Client: The target is a DUF5615 domain-containing protein from Bacteroidota, possibly just one domain of it. Its site combines a helical face with neighboring strands and loops.

The target sequence is: MKFLADEGVDRSIVEVLRELQHNVYYVIEETRSLSDDELLAIAANESRILLTRDKDFGELVYRLGKPHSGVILIRLEGYSTEIRSQVVSSIVQKHHTELFDAFTVIQPKVVRIRRK

The starting minibinder, 70 residues long, is: MENLTPEEKLAVKLLKEEGLEEVIESFLVLFPIWYAILLAQGYSKEEAIKKFVSEAKEEEEEFEAEEENQ

Co-folded model of the target and the binder:
């Protein structure tokens, strides 16, 4: 699958997804600063699922109706990077067909997937 | 999935008893991971399942409290 990871996403998450052969565009590896609107537009234009920790993307998608190819909001604060990577990679591998074009919230014990 | 393990069936039963039936599938996505972690920490199978459900309940209560304050 194709992803775009914003600056808030752990490098370990990006690395594990790449090891699983996913295409991840990681914003930290770019020299240009991009706004939230620009990140969404790039992700939508390239059919990438946006990985983020910034819940403000919910406003952009639902209240402002911005186009997207899927958003995954990662809310795993307080856990080790190893656990966060395991949780995210497991969800991606088990539910990848449900993640495209959906708004997904990953919490430590529950995943919430909203289509559209 | 339609075919739940005995451990998953018990987790489902307990989640329903806690009033979480509308979100059971969401909680079960992560159950295998946390079950393995809790077993490694020394919990018995039944205790690990109960611990997961208890913590999932606490997480749902925290989520609801956050929504009310936003």
């Amino acid at each position: 699958m194709k992803f775009l990871a914003d600056e808030g996403v752990d490098r370990s998450i990006v690395e594990v997804l790449r090891e699983l052969q996913h295409n991840v565009y990681y914003v930290i590896e770019e020299t240009r600063s991009l706004s939230d609107d620009e990140l969404l537009a790039i992700a939508a234009n390239e059919s990438r699922i946006l990985l983020t920790r910034d819940k403000d993307f919910g406003e952009l998608v639902y209240r402002l109706g911005k186009p997207h190819s899927g958003v995954i909001l990662i809310r795993l604060e307080g856990y080790s990077t190893e656990i966060r990577s395991q949780v995210v990679s497991s969800i991606v591998q088990k539910h990848h067909t449900e993640l495209f074009d959906a708004f997904t919230v990953i919490q430590p014990k529950v995943v919430r997937i909203r289509r559209k | 999935m339609e075919n739940l393990t005995p451990e998953e069936k018990l987790a489902v039963k307990l989640l329903k008893e806690e009033g979480l039936e509308e979100v059971i599938e969401s909680f079960l996505v992560l159950f295998p991971i946390w079950y393995a972690i809790l077993l490694a920490q020394g919990y018995s199978k039944e205790e690990a399942i109960k611990k997961f459900v208890s913590e999932a309940k606490e997480e749902e209560e925290e989520f609801e409290a956050e929504e009310e304050n936003q």

Consultant: Every structure here is a computed model, and every outcome is predicted from those models, not measured. Each step is compared with the best design so far, the parent sequence.

Client: What happens with glycine in place of binder Pro32, which grazes target Lys94 from helix 2?

Consultant: Predicted binding is about the same, so the parent sequence stands. Glycine makes no lasting contact, suggesting that proline's touch matters little.

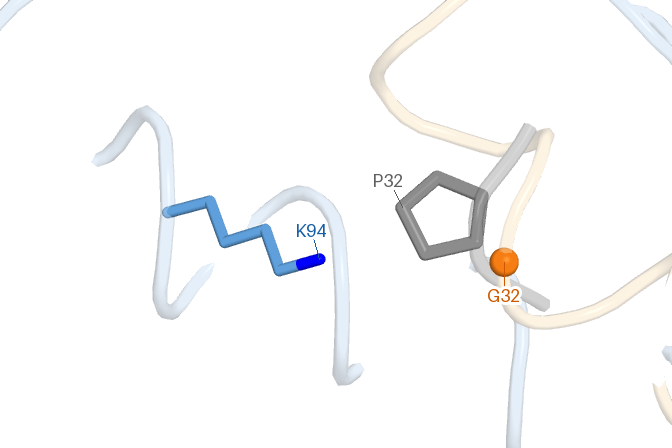
Glycine replaces Pro32 near target Lys94, with the old side chain gray, the new orange and target residues blue. These views use one predicted model apiece and draw its polar contacts as dashes; only those that persist from model to model count as bonds in the text.

Client: And tyrosine in place of Val23, a helix 2 residue that brushes target Arg112?

Consultant: Affinity is expected to hold steady, and valine stays. Tyrosine rests against Arg112 without evident benefit.

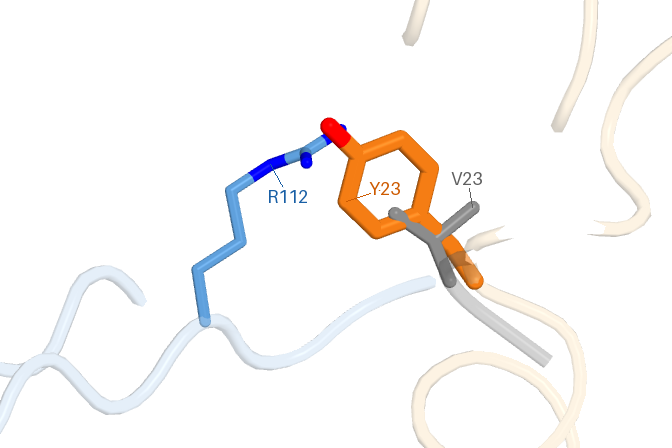
Tyrosine replaces Val23 beside target Arg112.

Client: What about leucine in place of Ser26, with tyrosine in place of Pro32? In helix 2, serine touches target Val110 and hydrogen-bonds to the Val111 backbone, while proline skims Lys94.

Consultant: The pair is predicted to diminish binding and is dropped. Its placement is uncertain. Leucine is bulkier and lacks serine's hydroxyl, which may matter, but neither edit is isolated.

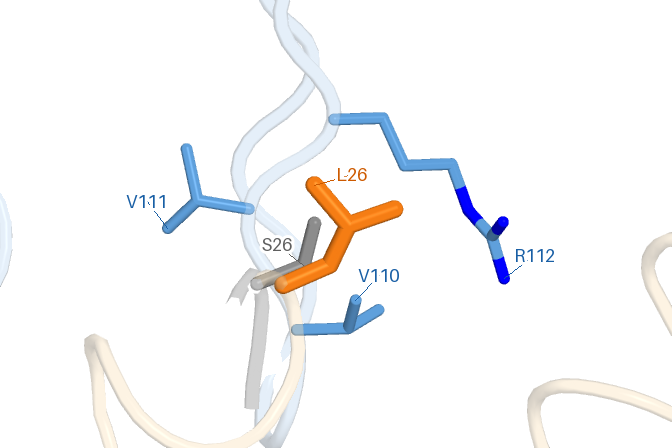
Leucine replaces Ser26 near target Val110, Val111 and Arg112.

Client: Next is isoleucine in place of Val29, which meets target His95 and Val111 from helix 2.

Consultant: Modeled binding hardly moves, so valine remains. Isoleucine touches the same residues, its extra carbon apparently adding little.

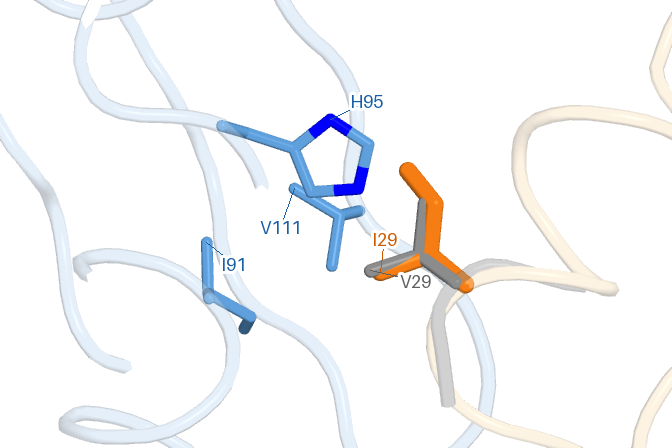
Isoleucine replaces Val29 near target Ile91, His95 and Val111.

Client: How about tyrosine in place of Trp34? This helix 2 tryptophan lies against target Tyr79, Ile83 and Lys109 and hydrogen-bonds to the Pro108 backbone.

Consultant: That is expected to reduce affinity, and tryptophan stays. The variant has no reliable placement. Its smaller ring probably cannot reproduce both the packing and the hydrogen bond of the indole.

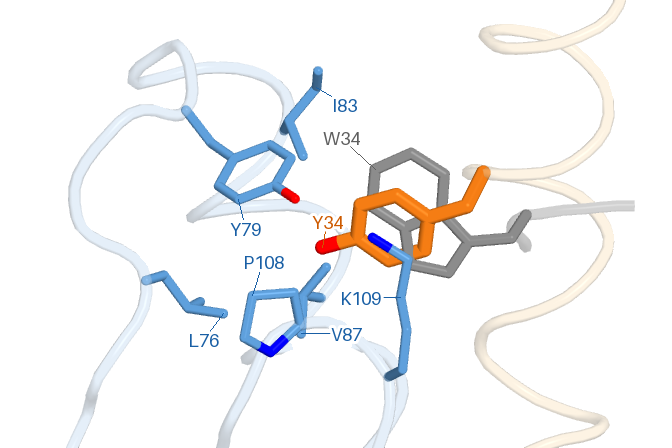
Tyrosine replaces Trp34 among target Tyr79, Ile83, Pro108 and Lys109.

Client: This step puts isoleucine in place of Ser26 and histidine in place of Phe63. Serine contacts target Val110 and the Val111 backbone; phenylalanine, in helix 3, leans on target Arg112.

Consultant: Together they are predicted to diminish binding, so neither is kept. The new contacts are uncertain. Losing serine's hydrogen bond, weakening the nonpolar packing at binder position 63, or both could be responsible.

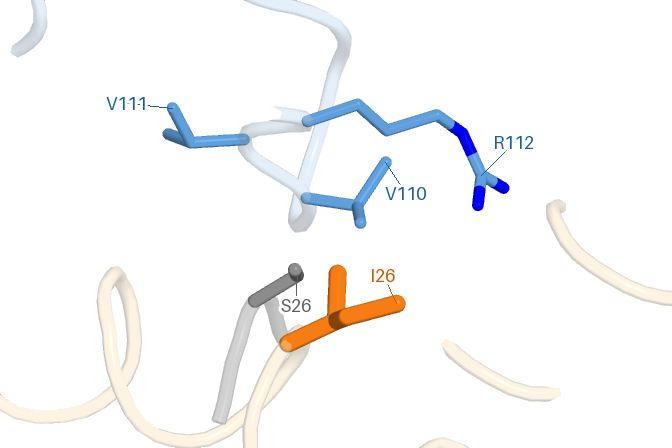
Isoleucine replaces Ser26 near target Val110, Val111 and Arg112.

Client: And glutamate in place of Gln70, at the binder's tail, which has no stable target contact?

Consultant: Predicted affinity is essentially unchanged, and glutamine remains. Glutamate finds no steady partner either, which likely explains it.

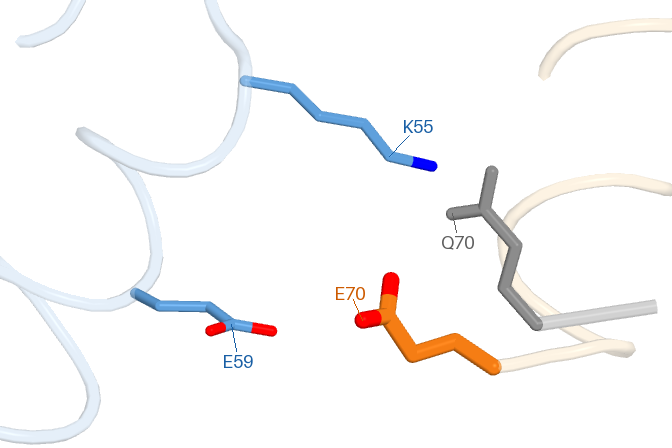
Glutamate replaces Gln70, shown with the target's Lys55 and Glu59.

Client: What of aspartate in place of Trp34, whose ring meets target Tyr79, Ile83, Lys109 and the Pro108 backbone?

Consultant: The edit is expected to reduce affinity and is set aside. No dependable arrangement emerges. A short, charged side chain presumably suits this largely nonpolar patch poorly, and it cannot donate tryptophan's hydrogen bond.

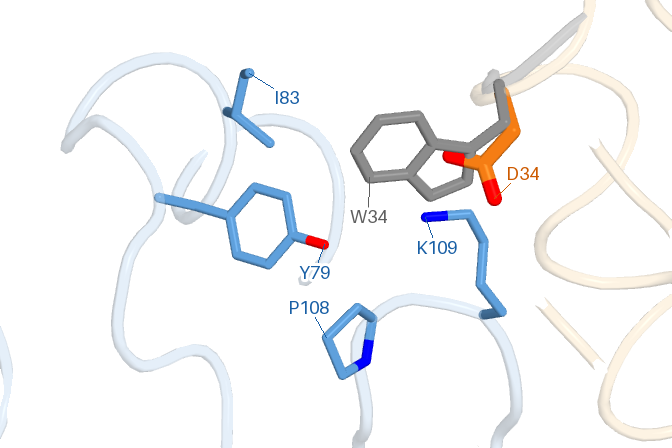
Aspartate replaces Trp34, overlaid on the parent's pose near target Tyr79, Ile83, Pro108 and Lys109.

Client: Then comes leucine in place of Phe27, which sits against target Lys109 and Val110 from helix 2.

Consultant: Computed binding stays level, leaving the parent sequence as it is. Leucine keeps those contacts, so the aromatic ring seems dispensable.

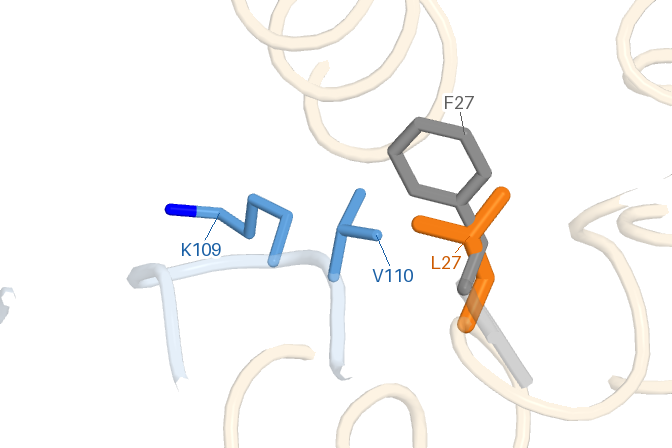
Leucine replaces Phe27 beside target Lys109 and Val110.

Client: What about tyrosine in place of binder Glu59? From helix 3, glutamate lies along target Gln107, Pro108 and Lys109 and hydrogen-bonds to the Lys109 backbone.

Consultant: Tyrosine is predicted to diminish binding, so glutamate stays. The binder's position becomes doubtful. A carboxylate can accept hydrogen bonds from backbone amides, and a bulky ring is probably a poor substitute in this loop.

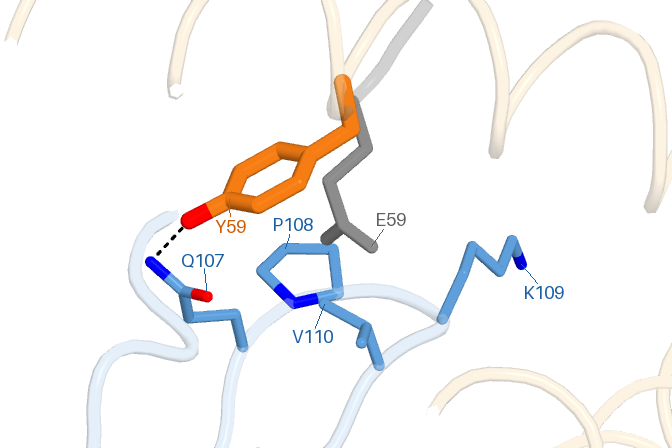
Tyrosine replaces Glu59 by target Gln107, Pro108, Lys109 and Val110.

Client: And aspartate in place of Glu60, which forms a salt bridge from helix 3 to target Arg112?

Consultant: This is expected to enhance affinity, and Asp60 enters the parent sequence. The bridge persists. Binder Glu22 now also bridges to Arg112, and binder Val23 settles against it. Binder Val29 trades target His95 for Ser90, while binder Phe27 loses its packing against target Lys109 and Val110. The shorter acid may favor a slightly different seating of the helices.

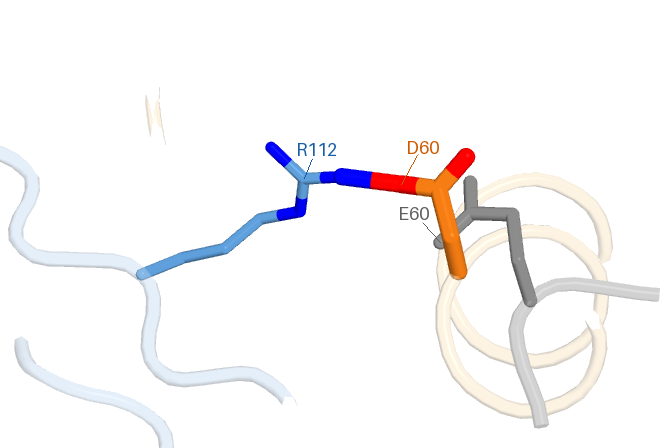
Aspartate replaces Glu60 beside target Arg112.

Client: How does phenylalanine fare in place of Glu62, a helix 3 residue salt-bridged to target Arg75?

Consultant: Predicted binding is much the same, and glutamate remains. The ring only grazes Arg75, so this particular bridge appears expendable.

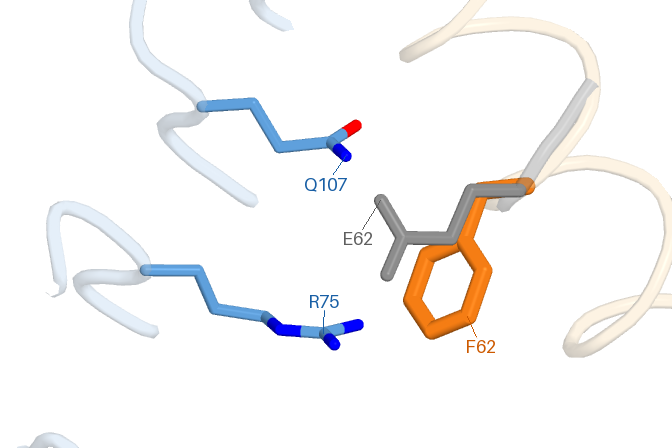
Phenylalanine replaces Glu62 near target Arg75 and Gln107.

Client: Now take tyrosine in place of Leu20, with proline in place of Glu66. Leucine brushes target Arg112 from helix 2, and glutamate bridges to target Arg75 from helix 3.

Consultant: The combination is expected to reduce affinity and is discarded. Its contacts cannot be trusted. Proline removes a charge and may disrupt the helix, though tyrosine could contribute too.

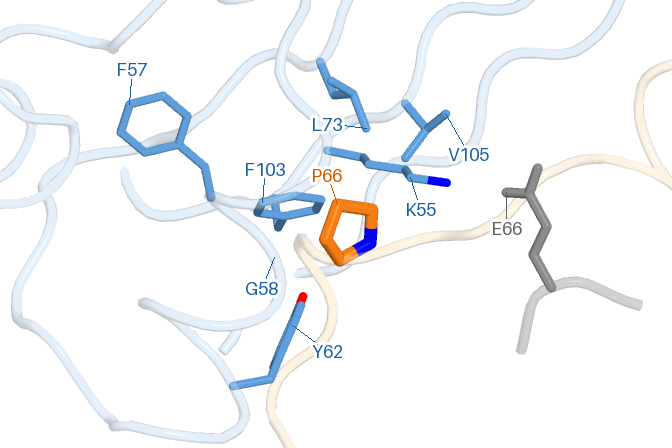
Proline replaces Glu66, overlaid on the parent's pose near target Phe57, Tyr62, Leu73 and Val105.

Client: What about threonine in place of Ser26, with leucine in place of Phe63? Serine now touches target His95 and Val111, and phenylalanine touches target Val105 and Arg112.

Consultant: This pair is predicted to boost binding, and both edits carry forward. Threonine keeps serine's contacts, reaches target Ile91 and hydrogen-bonds to the Val111 backbone. Leucine retains phenylalanine's partners, and binder Asp60 gains contact with target Val110. Unlike leucine or isoleucine at position 26, threonine adds bulk while keeping a hydroxyl. That may help, but the credit cannot be divided between the edits.

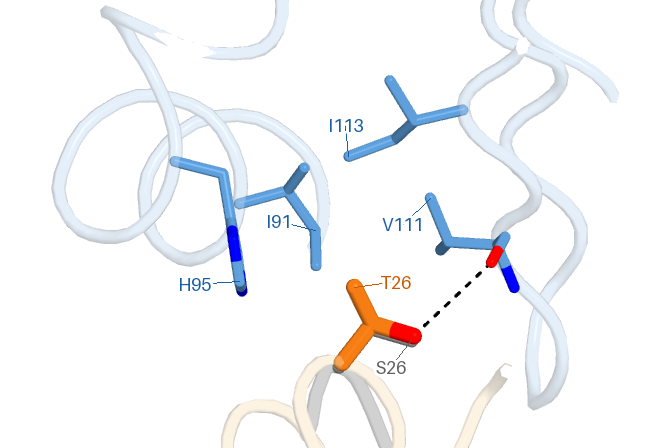
Threonine replaces Ser26 among target Ile91, His95, Val111 and Ile113.

Client: And serine in place of Phe27, which by now only skims target Lys109?

Consultant: It is expected to enhance affinity greatly and joins the parent sequence. Serine hydrogen-bonds to the Lys109 backbone, and binder Leu30 gains contact with that lysine. Binder Glu22 and Val23 leave target Arg112 for Arg114 and Val110, respectively, while binder Asp60 loses its touch on Val110. Since leucine here made little difference in an earlier parent, the gain plausibly reflects a small polar group reaching the backbone, beyond simple removal of the ring.

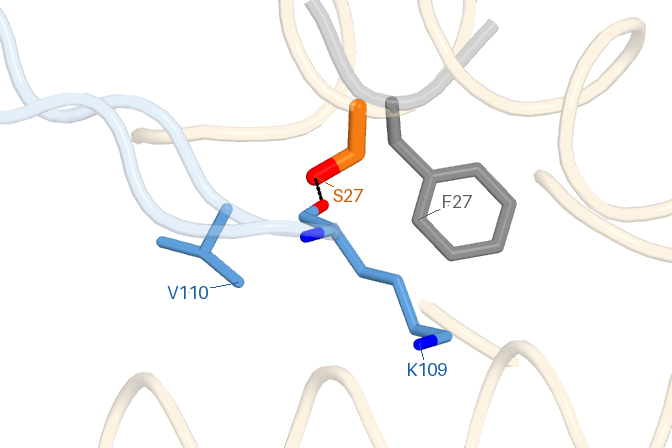
Serine replaces Phe27 beside target Lys109 and Val110.

Client: Next is methionine in place of Leu30, which nestles against target Val87, Ile91 and Lys109 from helix 2.

Consultant: Leucine stays, because methionine is predicted to diminish binding. It touches the same residues, so the contacts do not explain the loss.

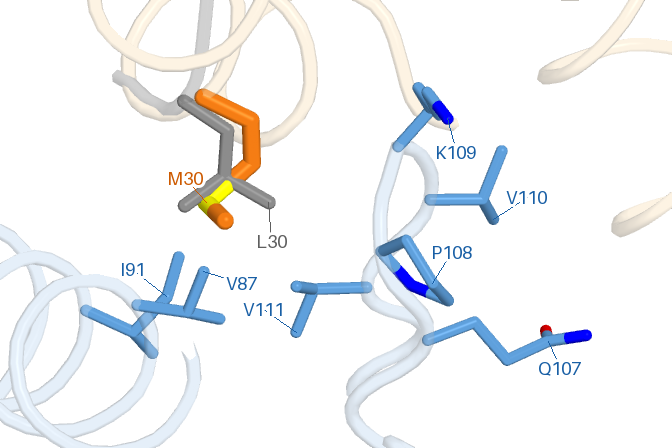
Methionine replaces Leu30 among target Val87, Ile91 and Lys109.

Client: What of glutamine in place of binder Glu55, which lies against target Lys109 and salt-bridges to it from helix 3?

Consultant: No real shift in affinity is expected, and glutamate remains. Glutamine keeps the packing and hydrogen-bonds to the lysine, perhaps compensating for the lost bridge.

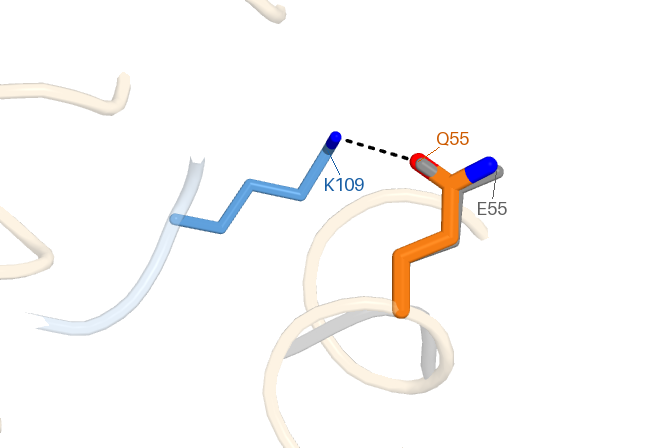
Glutamine replaces Glu55 beside target Lys109.

Client: And aspartate in place of Glu66, a salt-bridge partner of target Arg75?

Consultant: Modeled binding is comparable, so the parent sequence stands. The bridge survives, suggesting that either acid can reach.

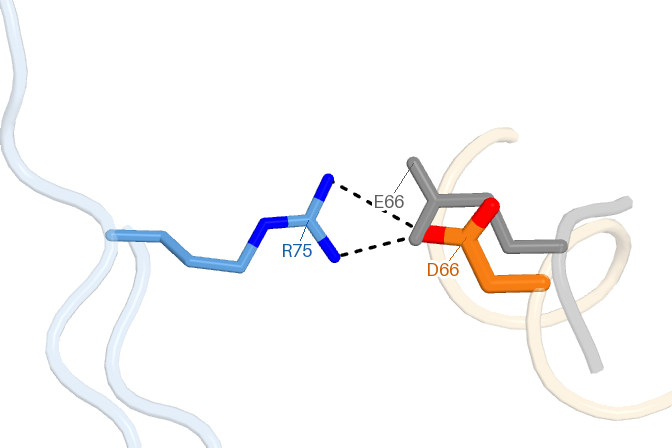
Aspartate replaces Glu66 beside target Arg75.

Client: How about tyrosine in place of Val23, now that valine rests on target Val110?

Consultant: Predicted affinity is again about level, and valine stays. Tyrosine spreads across target Val110, Val111 and Arg112, but binder Thr26 loses its hydrogen bond to the Val111 backbone. The effects may cancel.

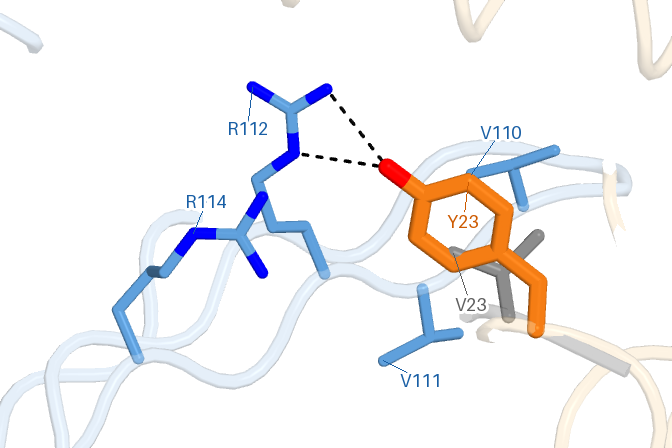
Tyrosine replaces Val23 near target Val110, Val111, Arg112 and Arg114.

Client: Which design comes out best overall?

Consultant: The one carrying Thr26, Ser27, Asp60 and Leu63, which is predicted to bind far better than the start and has a confidently modeled interface.

Its sequence is: MENLTPEEKLAVKLLKEEGLEEVIETSLVLFPIWYAILLAQGYSKEEAIKKFVSEAKEEDEELEAEEENQ

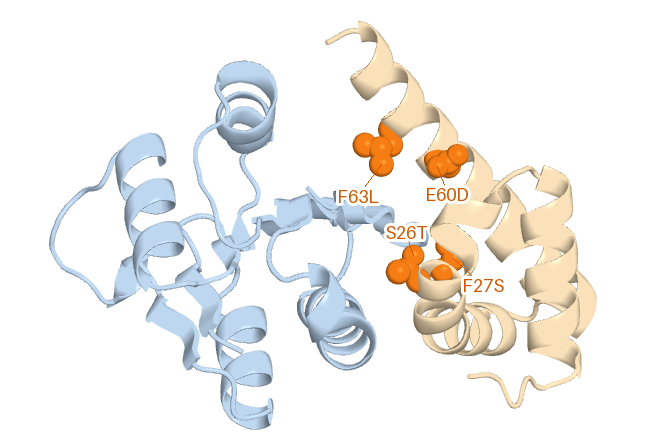
The whole final complex shows the target in pale blue, the binder in pale orange and side chains differing from the start as orange spheres.

Client: So what does this target want from a binder?

Consultant: The predictions favor nonpolar packing against its helical face, alongside hydrogen bonds to its backbone from Pro108 to Val111. On binder helix 2, that means tryptophan at 34 and leucine at 30, supported by Val29, Ile33 and Ile37, with small hydroxyl-bearing side chains at 26 and 27.

On helix 3, they favor glutamate at 59 against the target loop and the shorter aspartate at 60 facing target Arg112. Leucine fits at 63, though its benefit is not separated from threonine's at 26. Binder Glu22, Glu55, Glu66 and Glu67 meet the target's surrounding positive charges, with glutamine tolerated at 55 and aspartate at 66.

They argue against tyrosine or aspartate at 34, methionine at 30 and tyrosine at 59. Large nonpolar residues at 26 and proline at 66 also look unfavorable, though only from paired edits. Extra bulk at 23 or 29 brings no predicted gain.